The starting design is a nanobody, a single antibody domain with three binding loops (CDR1 to CDR3), and it has no reliably predicted way of sitting on its target, a DUF2288 domain-containing protein from Denitrificimonas caeni. All structures and binding effects here are computed estimates that experiments would have to confirm.

Target sequence: MSNEISDLYAQLLGQTARMSWAEIMPIFAKGMVLWVASDQDLVAVAEQIINDDKKTISALMQQKALHNLQDEQALDFQQRDPELWAVVVAPWLIVQERQNTTSH

Starting nanobody: EVQLVESGGGLVQAGGSLRLFCAASGFIFSSYGMAWLRQAPGKRREWVALISSSGGTIYADSVKDRFTISRDNAKNTVSLQMNSLKPEDTAIYFCARIDKGFFDLWGQGTQVTVSS

This is the structural model for those sequences.
Amino acid sequence: MSNEISDLYAQLLGQTARMSWAEIMPIFAKGMVLWVASDQDLVAVAEQIINDDKKTISALMQQKALHNLQDEQALDFQQRDPELWAVVVAPWLIVQERQNTTSH
Amino acid sequence: EVQLVESGGGLVQAGGSLRLFCAASGFIFSSYGMAWLRQAPGKRREWVALISSSGGTIYADSVKDRFTISRDNAKNTVSLQMNSLKPEDTAIYFCARIDKGFFDLWGQGTQVTVSS
């Protein structure tokens, strides 16, 4: 269940970092970037990939919440340079755009 | 309005104990995981203890069995009991809120100094 904090979750949370599109682009060019929808827990998705949770990963892919980053998304990121957060699960870089909160 | 405020830091001798407190306001505290992190001079910030919204806890190896994270949802507080303190525990300690796999809200930090 996603409410439990595991050692692996804690490690991945600490390894999650903001990256610019310029930093991500070479990895995208190699086909090694996975995109995660903004409503998902980036760290939980990374954990599920490491744990090879095929059922959960399949469900995310069917929902279009997880997939290889697409060319049209890459163009959008190049133009907007949005806030992107990433975690490495070799050989993948798993990337999520953070939504601006309007709580101000 | 949405904020985390740490307190309880100070100077303590090695082997001593200290309890840090973090007061949360402006959000539904019981819905979020919380964390304590620390940053020693010249080092990057590192997590030391996490607590889920349901009370599950995890600790960094360096503090396991010496530190205890707890939360009081009625008072909107998270605390860190630090026992058997060592000089290497000297750092600024930060309270943080966990949301969707990152620390999205931070306090200002409280200094803990452990003298030998």

Residues are numbered sequentially along each chain, without an antibody numbering scheme. Each round mutates the incumbent, the best design so far, and is judged against it.

## Round 1: Ser52Gln

How does Ser52Gln, in the nanobody's CDR2, look for binding? Poor; predicted binding deteriorates. Glutamine is longer and more flexible than serine, but neither version settles convincingly on the target, so contacts cannot explain the decline. The starting design remains the incumbent.

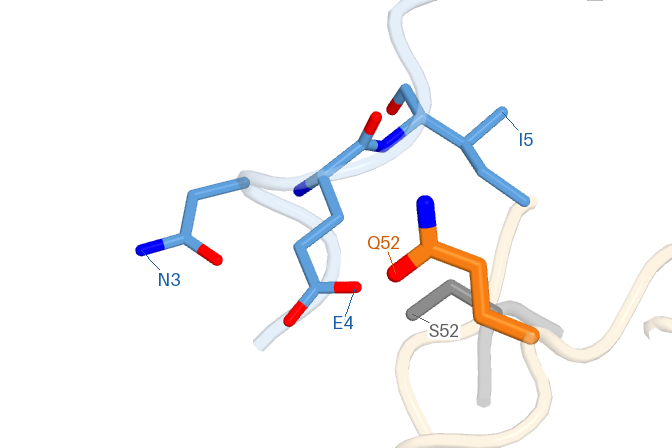
Ser52Gln near target Asn3, Glu4 and Ile5, with the old side chain in gray, the new one in orange and target residues in blue. Here and below, any dashes link polar atoms that lie close in one sampled model; a bond that most other predictions lack is treated as absent in the text.

## Round 2: Phe102Tyr

True or false: Phe102Tyr, in CDR3, would outperform the incumbent in binding the target. True, it is predicted to do so. The design now takes up a definite position, with Tyr102 resting against target Arg98. The added hydroxyl may suit this charged neighbor better than a wholly nonpolar ring does. Tyr102 is carried forward.

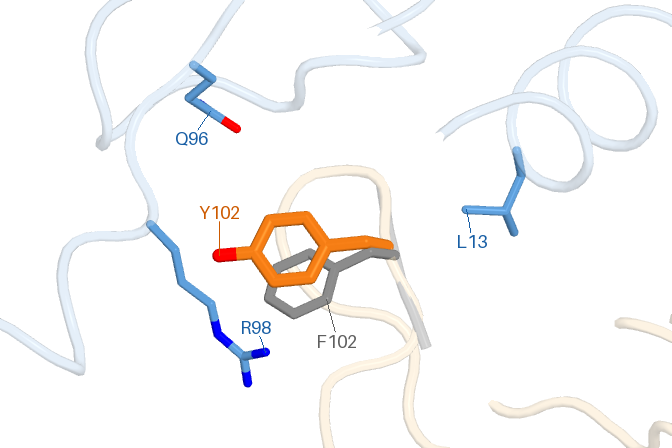
Phe102Tyr with target Leu13, Gln96 and Arg98.

## Round 3: Gly101Leu

Does Gly101Leu, in CDR3, reduce binding to the target? Yes, predicted binding falls sharply. The backbone of Gly101 hydrogen-bonds to target Asp41, whereas the leucine variant has no dependable placement. Glycine lets a loop bend tightly and approach closely, and a bulky side chain probably interferes with this. Gly101 stays.

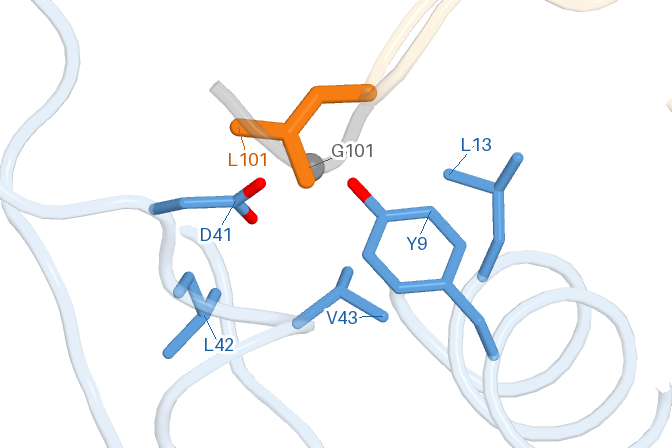
Gly101Leu with target Tyr9, Leu13, Asp41, Leu42 and Val43.

## Round 4: Asp99Glu + Tyr102Glu

How does the CDR3 pair Asp99Glu + Tyr102Glu look for binding? Very poor; computed binding deteriorates greatly. In the incumbent, Asp99 has no lasting contact and Tyr102 leans on target Arg98. Extra negative charge might seem to suit that arginine, yet the variant finds no clear resting place. Losing the ring or lengthening residue 99 could be responsible, and both mutations are dropped.

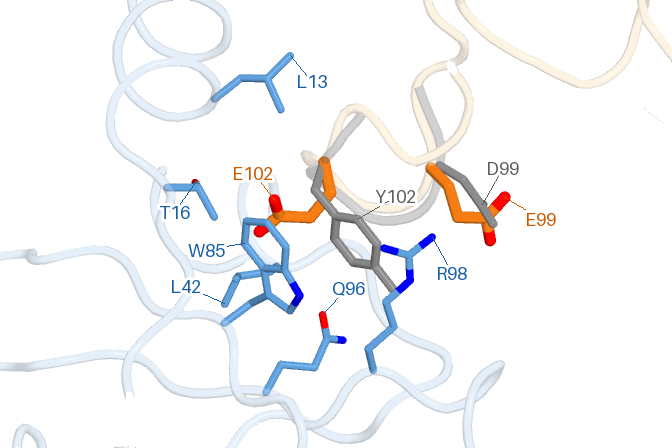
Asp99Glu + Tyr102Glu laid onto the earlier design's pose, with target Leu13, Trp85 and Arg98.

## Round 5: Gly101Asn

True or false: Gly101Asn would bind the target better than the incumbent. False, it is predicted to underperform badly. The arrangement in which Gly101 bonds to target Asp41 again gives way to an uncertain one. Polar asparagine fares like nonpolar leucine, suggesting that this spot needs glycine's small size or backbone freedom. The incumbent stands.

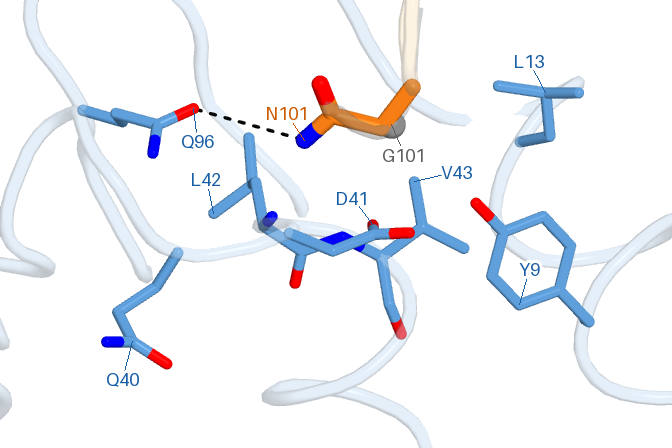
Gly101Asn with target Gln40, Asp41, Leu42 and Val43.

## Round 6: Lys100Arg + Tyr102Ser

Does Lys100Arg + Tyr102Ser, in CDR3, reduce binding? No, it increases predicted binding. Like the lysine, Arg100 hydrogen-bonds to the backbone of target Ser38 and pairs backbone to backbone with Leu42. It trades contact with target Asp39 for Gln40 and Arg98, and its backbone bonds to Arg98, although this brings two positive charges close.

Where the tyrosine only leaned on target Arg98, Ser102 hydrogen-bonds to it and touches target Trp85. The backbone of nanobody Gly101 also gains a bond to target Thr16. This richer network plausibly outweighs the repulsion, though neither mutation can be credited alone. Both are carried forward.

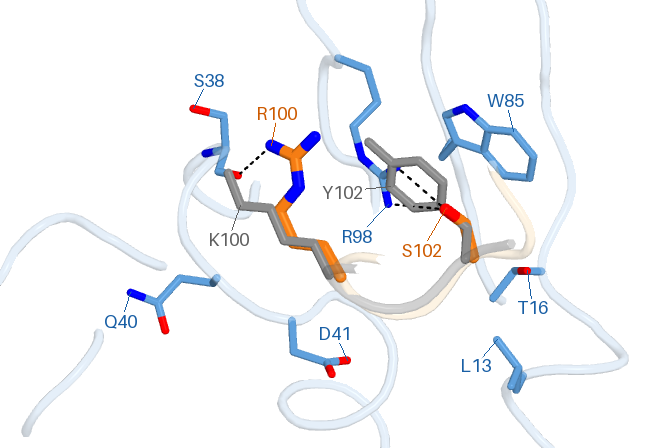
Lys100Arg + Tyr102Ser with target Thr16, Ser38, Gln40, Trp85 and Arg98.

## Round 7: Ser52Thr + Arg100Val

How does Ser52Thr + Arg100Val, spanning CDR2 and CDR3, look for binding? Very poor; modelled binding drops steeply. In the incumbent, Ser52 bonds to the backbone of target Asn3 and touches Ile5, while Arg100 engages target Ser38, Gln40, Leu42 and Arg98. The variant cannot be placed with confidence. Valine lacks arginine's reach and polar tip, and threonine's extra methyl may crowd CDR2, but the two effects cannot be separated. Neither mutation is kept.

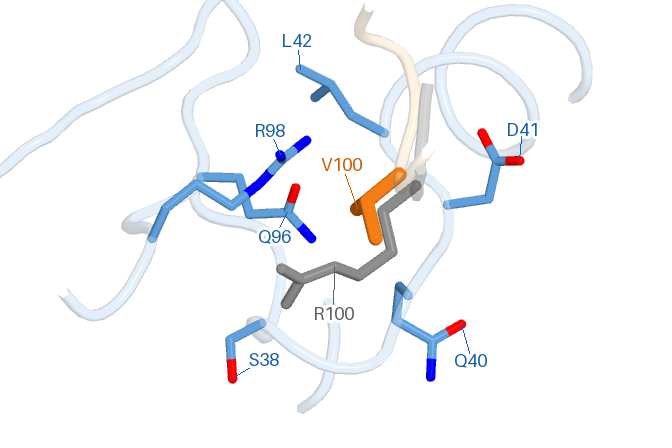
Arg100Val laid onto the earlier design's pose, with target Ser38, Gln40, Leu42 and Arg98.

## Round 8: Ser54Tyr

True or false: Ser54Tyr, in CDR2, would outperform the incumbent. False, its predicted binding is weaker. Ser54 touches target Asn3 and hydrogen-bonds to its backbone, while tyrosine keeps only the touch. A large ring may be awkward so close to the target's N-terminal segment. Ser54 stays for the next round.

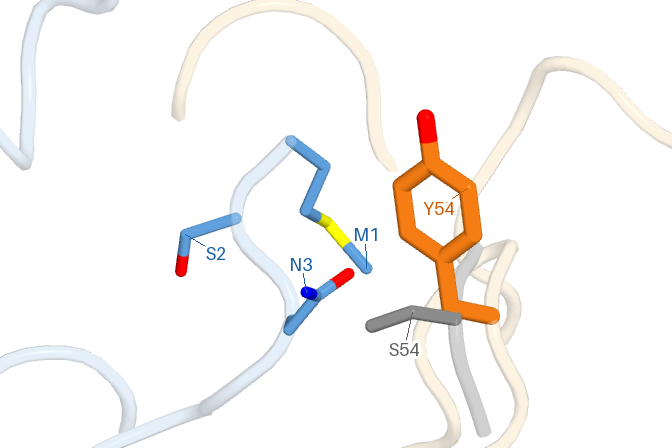
Ser54Tyr with target Met1, Ser2 and Asn3.

## Round 9: Ser102Val + Phe103Gly

Does Ser102Val + Phe103Gly, in CDR3, reduce binding? Yes, the predicted loss is large. Val102 lies against target Trp85 and Arg98 without serine's hydrogen bond. Phe103 rests on Leu13 in a target helix, whereas Gly103 gives that up and merely grazes target Trp85.

Nanobody Trp47, Ser54 and Gly101 lose their hydrogen bonds to target Ala10, Asn3 and Thr16, respectively, and new contacts from Ile58 to target Ser6 and Arg100 to target Asp41 do not compensate. Removing the ring may loosen the whole interface, though this pair cannot establish that. Both mutations are dropped.

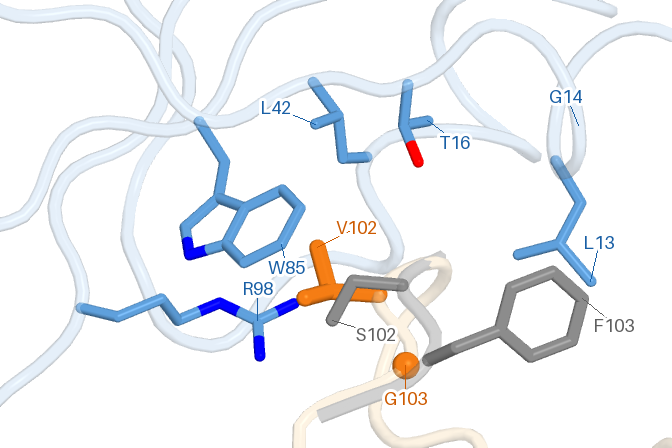
Ser102Val + Phe103Gly with target Leu13, Thr16, Trp85 and Arg98.

## Round 10: Phe103Glu

How does Phe103Glu look for binding? Very poor; predicted binding deteriorates sharply. Phenylalanine covers target Leu13, and with glutamate the nanobody has no trustworthy position. A charged group is probably a costly replacement against this nonpolar patch, since it would shed water without finding a partner in leucine. Phe103 stays.

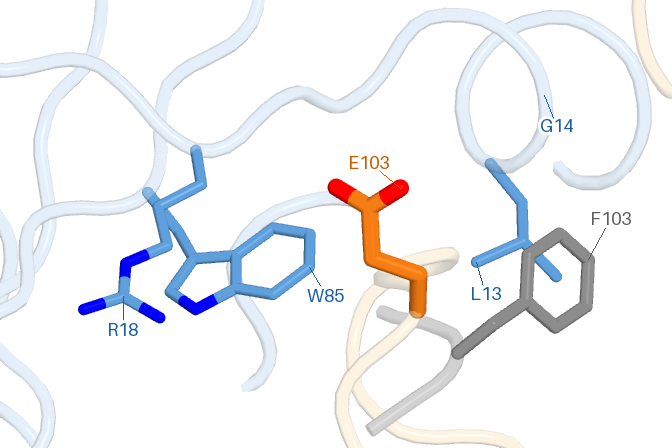
Phe103Glu laid onto the earlier design's pose, with target Leu13, Gly14, Arg18 and Trp85.

## Round 11: Leu50Phe

True or false: Leu50Phe, in CDR2, would beat the incumbent at binding the target. False, it is predicted to fall far short. Leu50 nestles among target Ile5, Ala10 and Leu13, but the phenylalanine variant fails to settle. Both residues are hydrophobic, so shape is the likely problem, with a rigid ring too large for the space. Leu50 is retained.

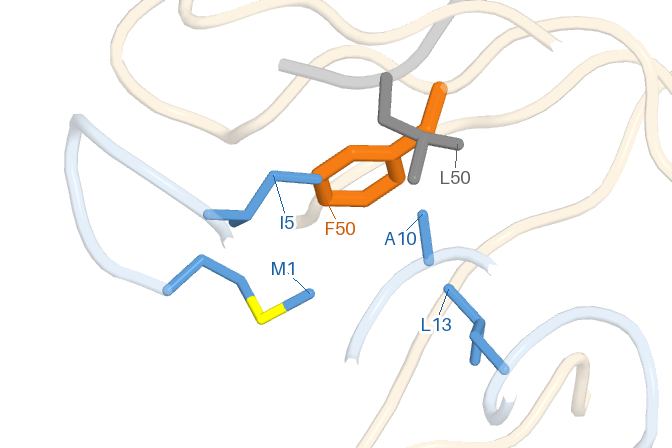
Leu50Phe with target Met1, Ile5, Ala10 and Leu13.

## Round 12: Ser54Gly

Does Ser54Gly reduce binding? No, computed binding increases. Glycine gives up serine's hydrogen bond to target Asn3 and only brushes that residue, so the contacts do not explain the gain. Taken with the tyrosine result, it suggests that small size or flexibility matters more here than the bond. Gly54 joins the incumbent.

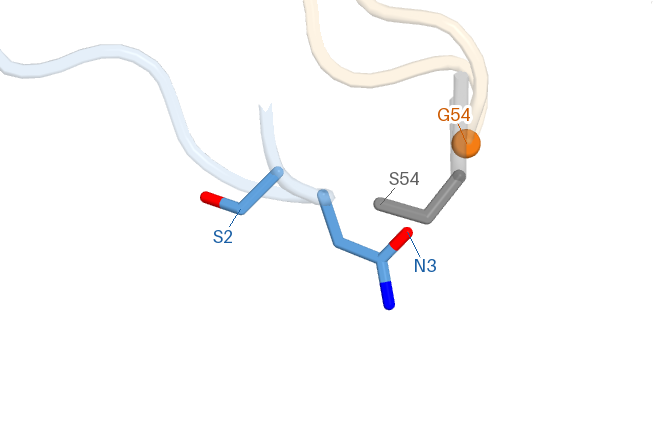
Ser54Gly with target Ser2 and Asn3.

## Round 13: Gly33Phe + Ser52His

How does Gly33Phe + Ser52His, spanning CDR1 and CDR2, look for binding? Poor; predicted binding weakens. Phe33 reaches target Ile5 and Tyr9, where glycine had no stable contact. His52 preserves serine's bond to the backbone of target Ser2 and its contacts with Asn3 and Ile5, but loses the Asn3 backbone bond and the Met1 contact. Histidine may fit the target's N-terminus less well, though Phe33 could also contribute to the decline. Neither is adopted.

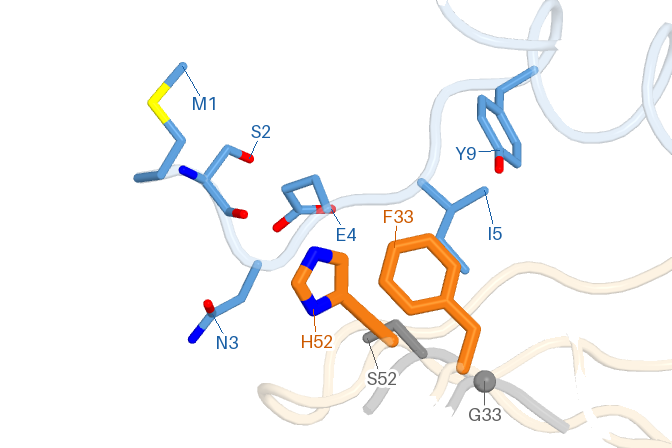
Gly33Phe + Ser52His with target Met1, Ser2, Asn3, Ile5 and Tyr9.

## Round 14: Ser102Ile

True or false: Ser102Ile would outperform the incumbent. True, it is expected to bind better. Isoleucine forfeits serine's hydrogen bond to target Arg98 but lies against both that residue and target Trp85. Nanobody Asp99 now forms a salt bridge with Arg98, and Arg100 gains contact with target Asp39.

Isoleucine probably suits the tryptophan ring and the arginine's hydrocarbon stem, leaving the charged tip to Asp99. Its resemblance to valine also points toward Phe103Gly as the main problem in round 9. Ile102 is carried forward.

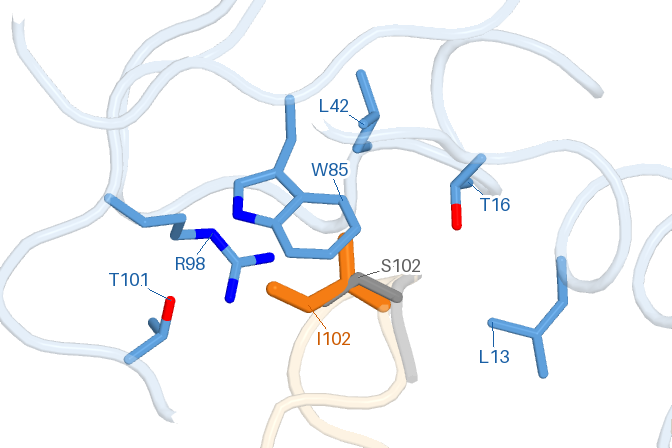
Ser102Ile with target Thr16, Leu42, Trp85 and Arg98.

## Round 15: Ser31Asn

Does Ser31Asn, in CDR1, reduce binding? No, predicted binding holds about level. Neither serine nor asparagine makes a sustained contact with the target, which probably explains why the swap matters so little. The incumbent keeps Ser31.

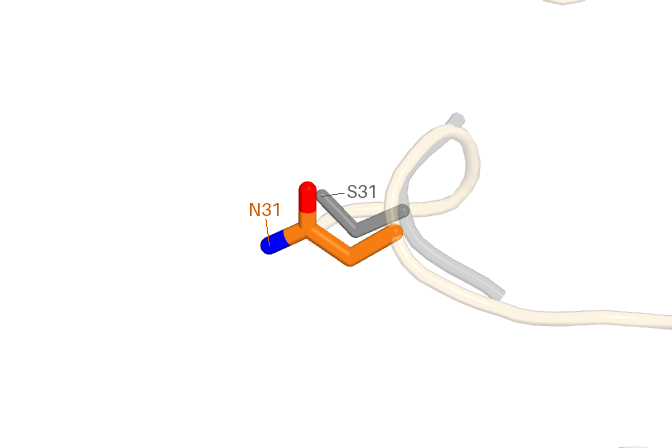
Ser31Asn, with no target residue close enough to be drawn.

## Round 16: Phe103Leu

How does Phe103Leu look for binding? Poor; modelled binding declines. Leucine still meets target Leu13, but the surrounding contacts shift. Nanobody Trp47 loses its bond to target Ala10, Ile58 moves from target Ala10 to Ser6, and Arg100 loses touch with target Gln40. A smaller hydrophobic group seems to preserve the local contact without seating the nanobody as well as the ring does. Phe103 stays.

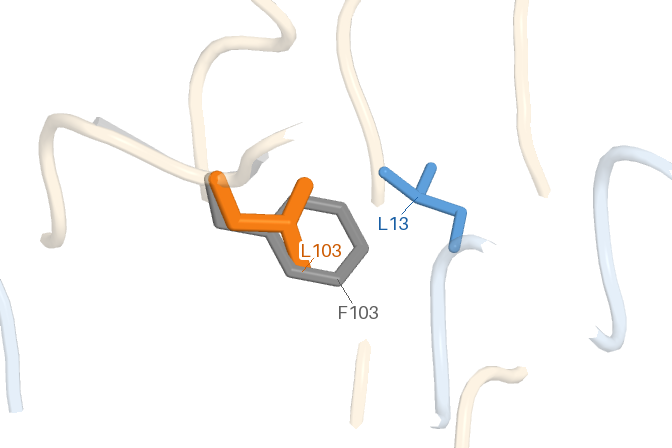
Phe103Leu with target Leu13.

## Round 17: Ile102Pro

True or false: Ile102Pro would outperform the incumbent. False, it is predicted to do far worse. Proline keeps isoleucine's contacts with target Trp85 and Arg98 and adds Thr16 and Leu42, while nanobody Arg100 loses contact with target Asp41. These changes hardly explain so large a drop. Proline restricts the backbone and lacks an amide hydrogen, so it may strain CDR3. Ile102 is retained.

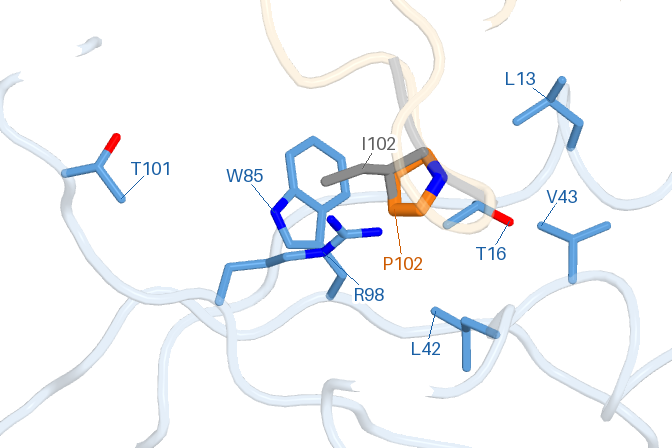
Ile102Pro with target Thr16, Leu42, Trp85 and Arg98.

## The best design and what the target favors

The overall best is the round 14 design, which differs from the start by Ser54Gly + Lys100Arg + Phe102Ile. It is predicted to bind far better than the start, with a confidently modelled interface.

Final nanobody: EVQLVESGGGLVQAGGSLRLFCAASGFIFSSYGMAWLRQAPGKRREWVALISSGGGTIYADSVKDRFTISRDNAKNTVSLQMNSLKPEDTAIYFCARIDRGIFDLWGQGTQVTVSS

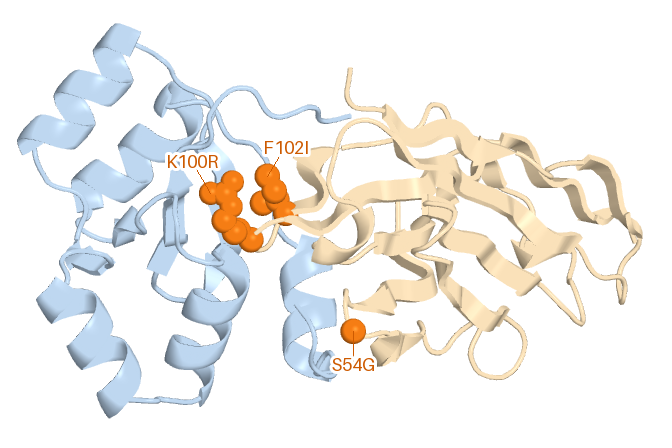
The whole final complex, with the target in pale blue, the nanobody in pale orange and side chains that differ from the start as orange spheres.

The predictions favor hydrophobic side chains of the right shape over target Ile5, Ala10 and Leu13. Nanobody Leu50 touches all three, and Phe103 and Ile98 meet Leu13. Ile58 adds contacts with target Ile5, Asp7 and Ala10, and framework Trp47 bonds to the Ala10 backbone. Of these nanobody positions only 50 and 103 are varied, and they prefer leucine and phenylalanine, respectively.

Beside the target's N-terminus, the predictions favor small residues. Nanobody Ser52 and Ser53 bond to the backbone of target Asn3 and Met1, respectively, and glycine does best at 54. In CDR3, they favor a long, basic side chain at 100 along target Ser38 to Leu42, glycine at 101, and isoleucine at 102 against target Trp85 and Arg98, with Asp99 pairing with that arginine's charge.

The changes to avoid, on these predictions, are a side chain at nanobody position 101, proline at 102, a charged or smaller residue at 103, a ring at 50, and added bulk at 52 or 54.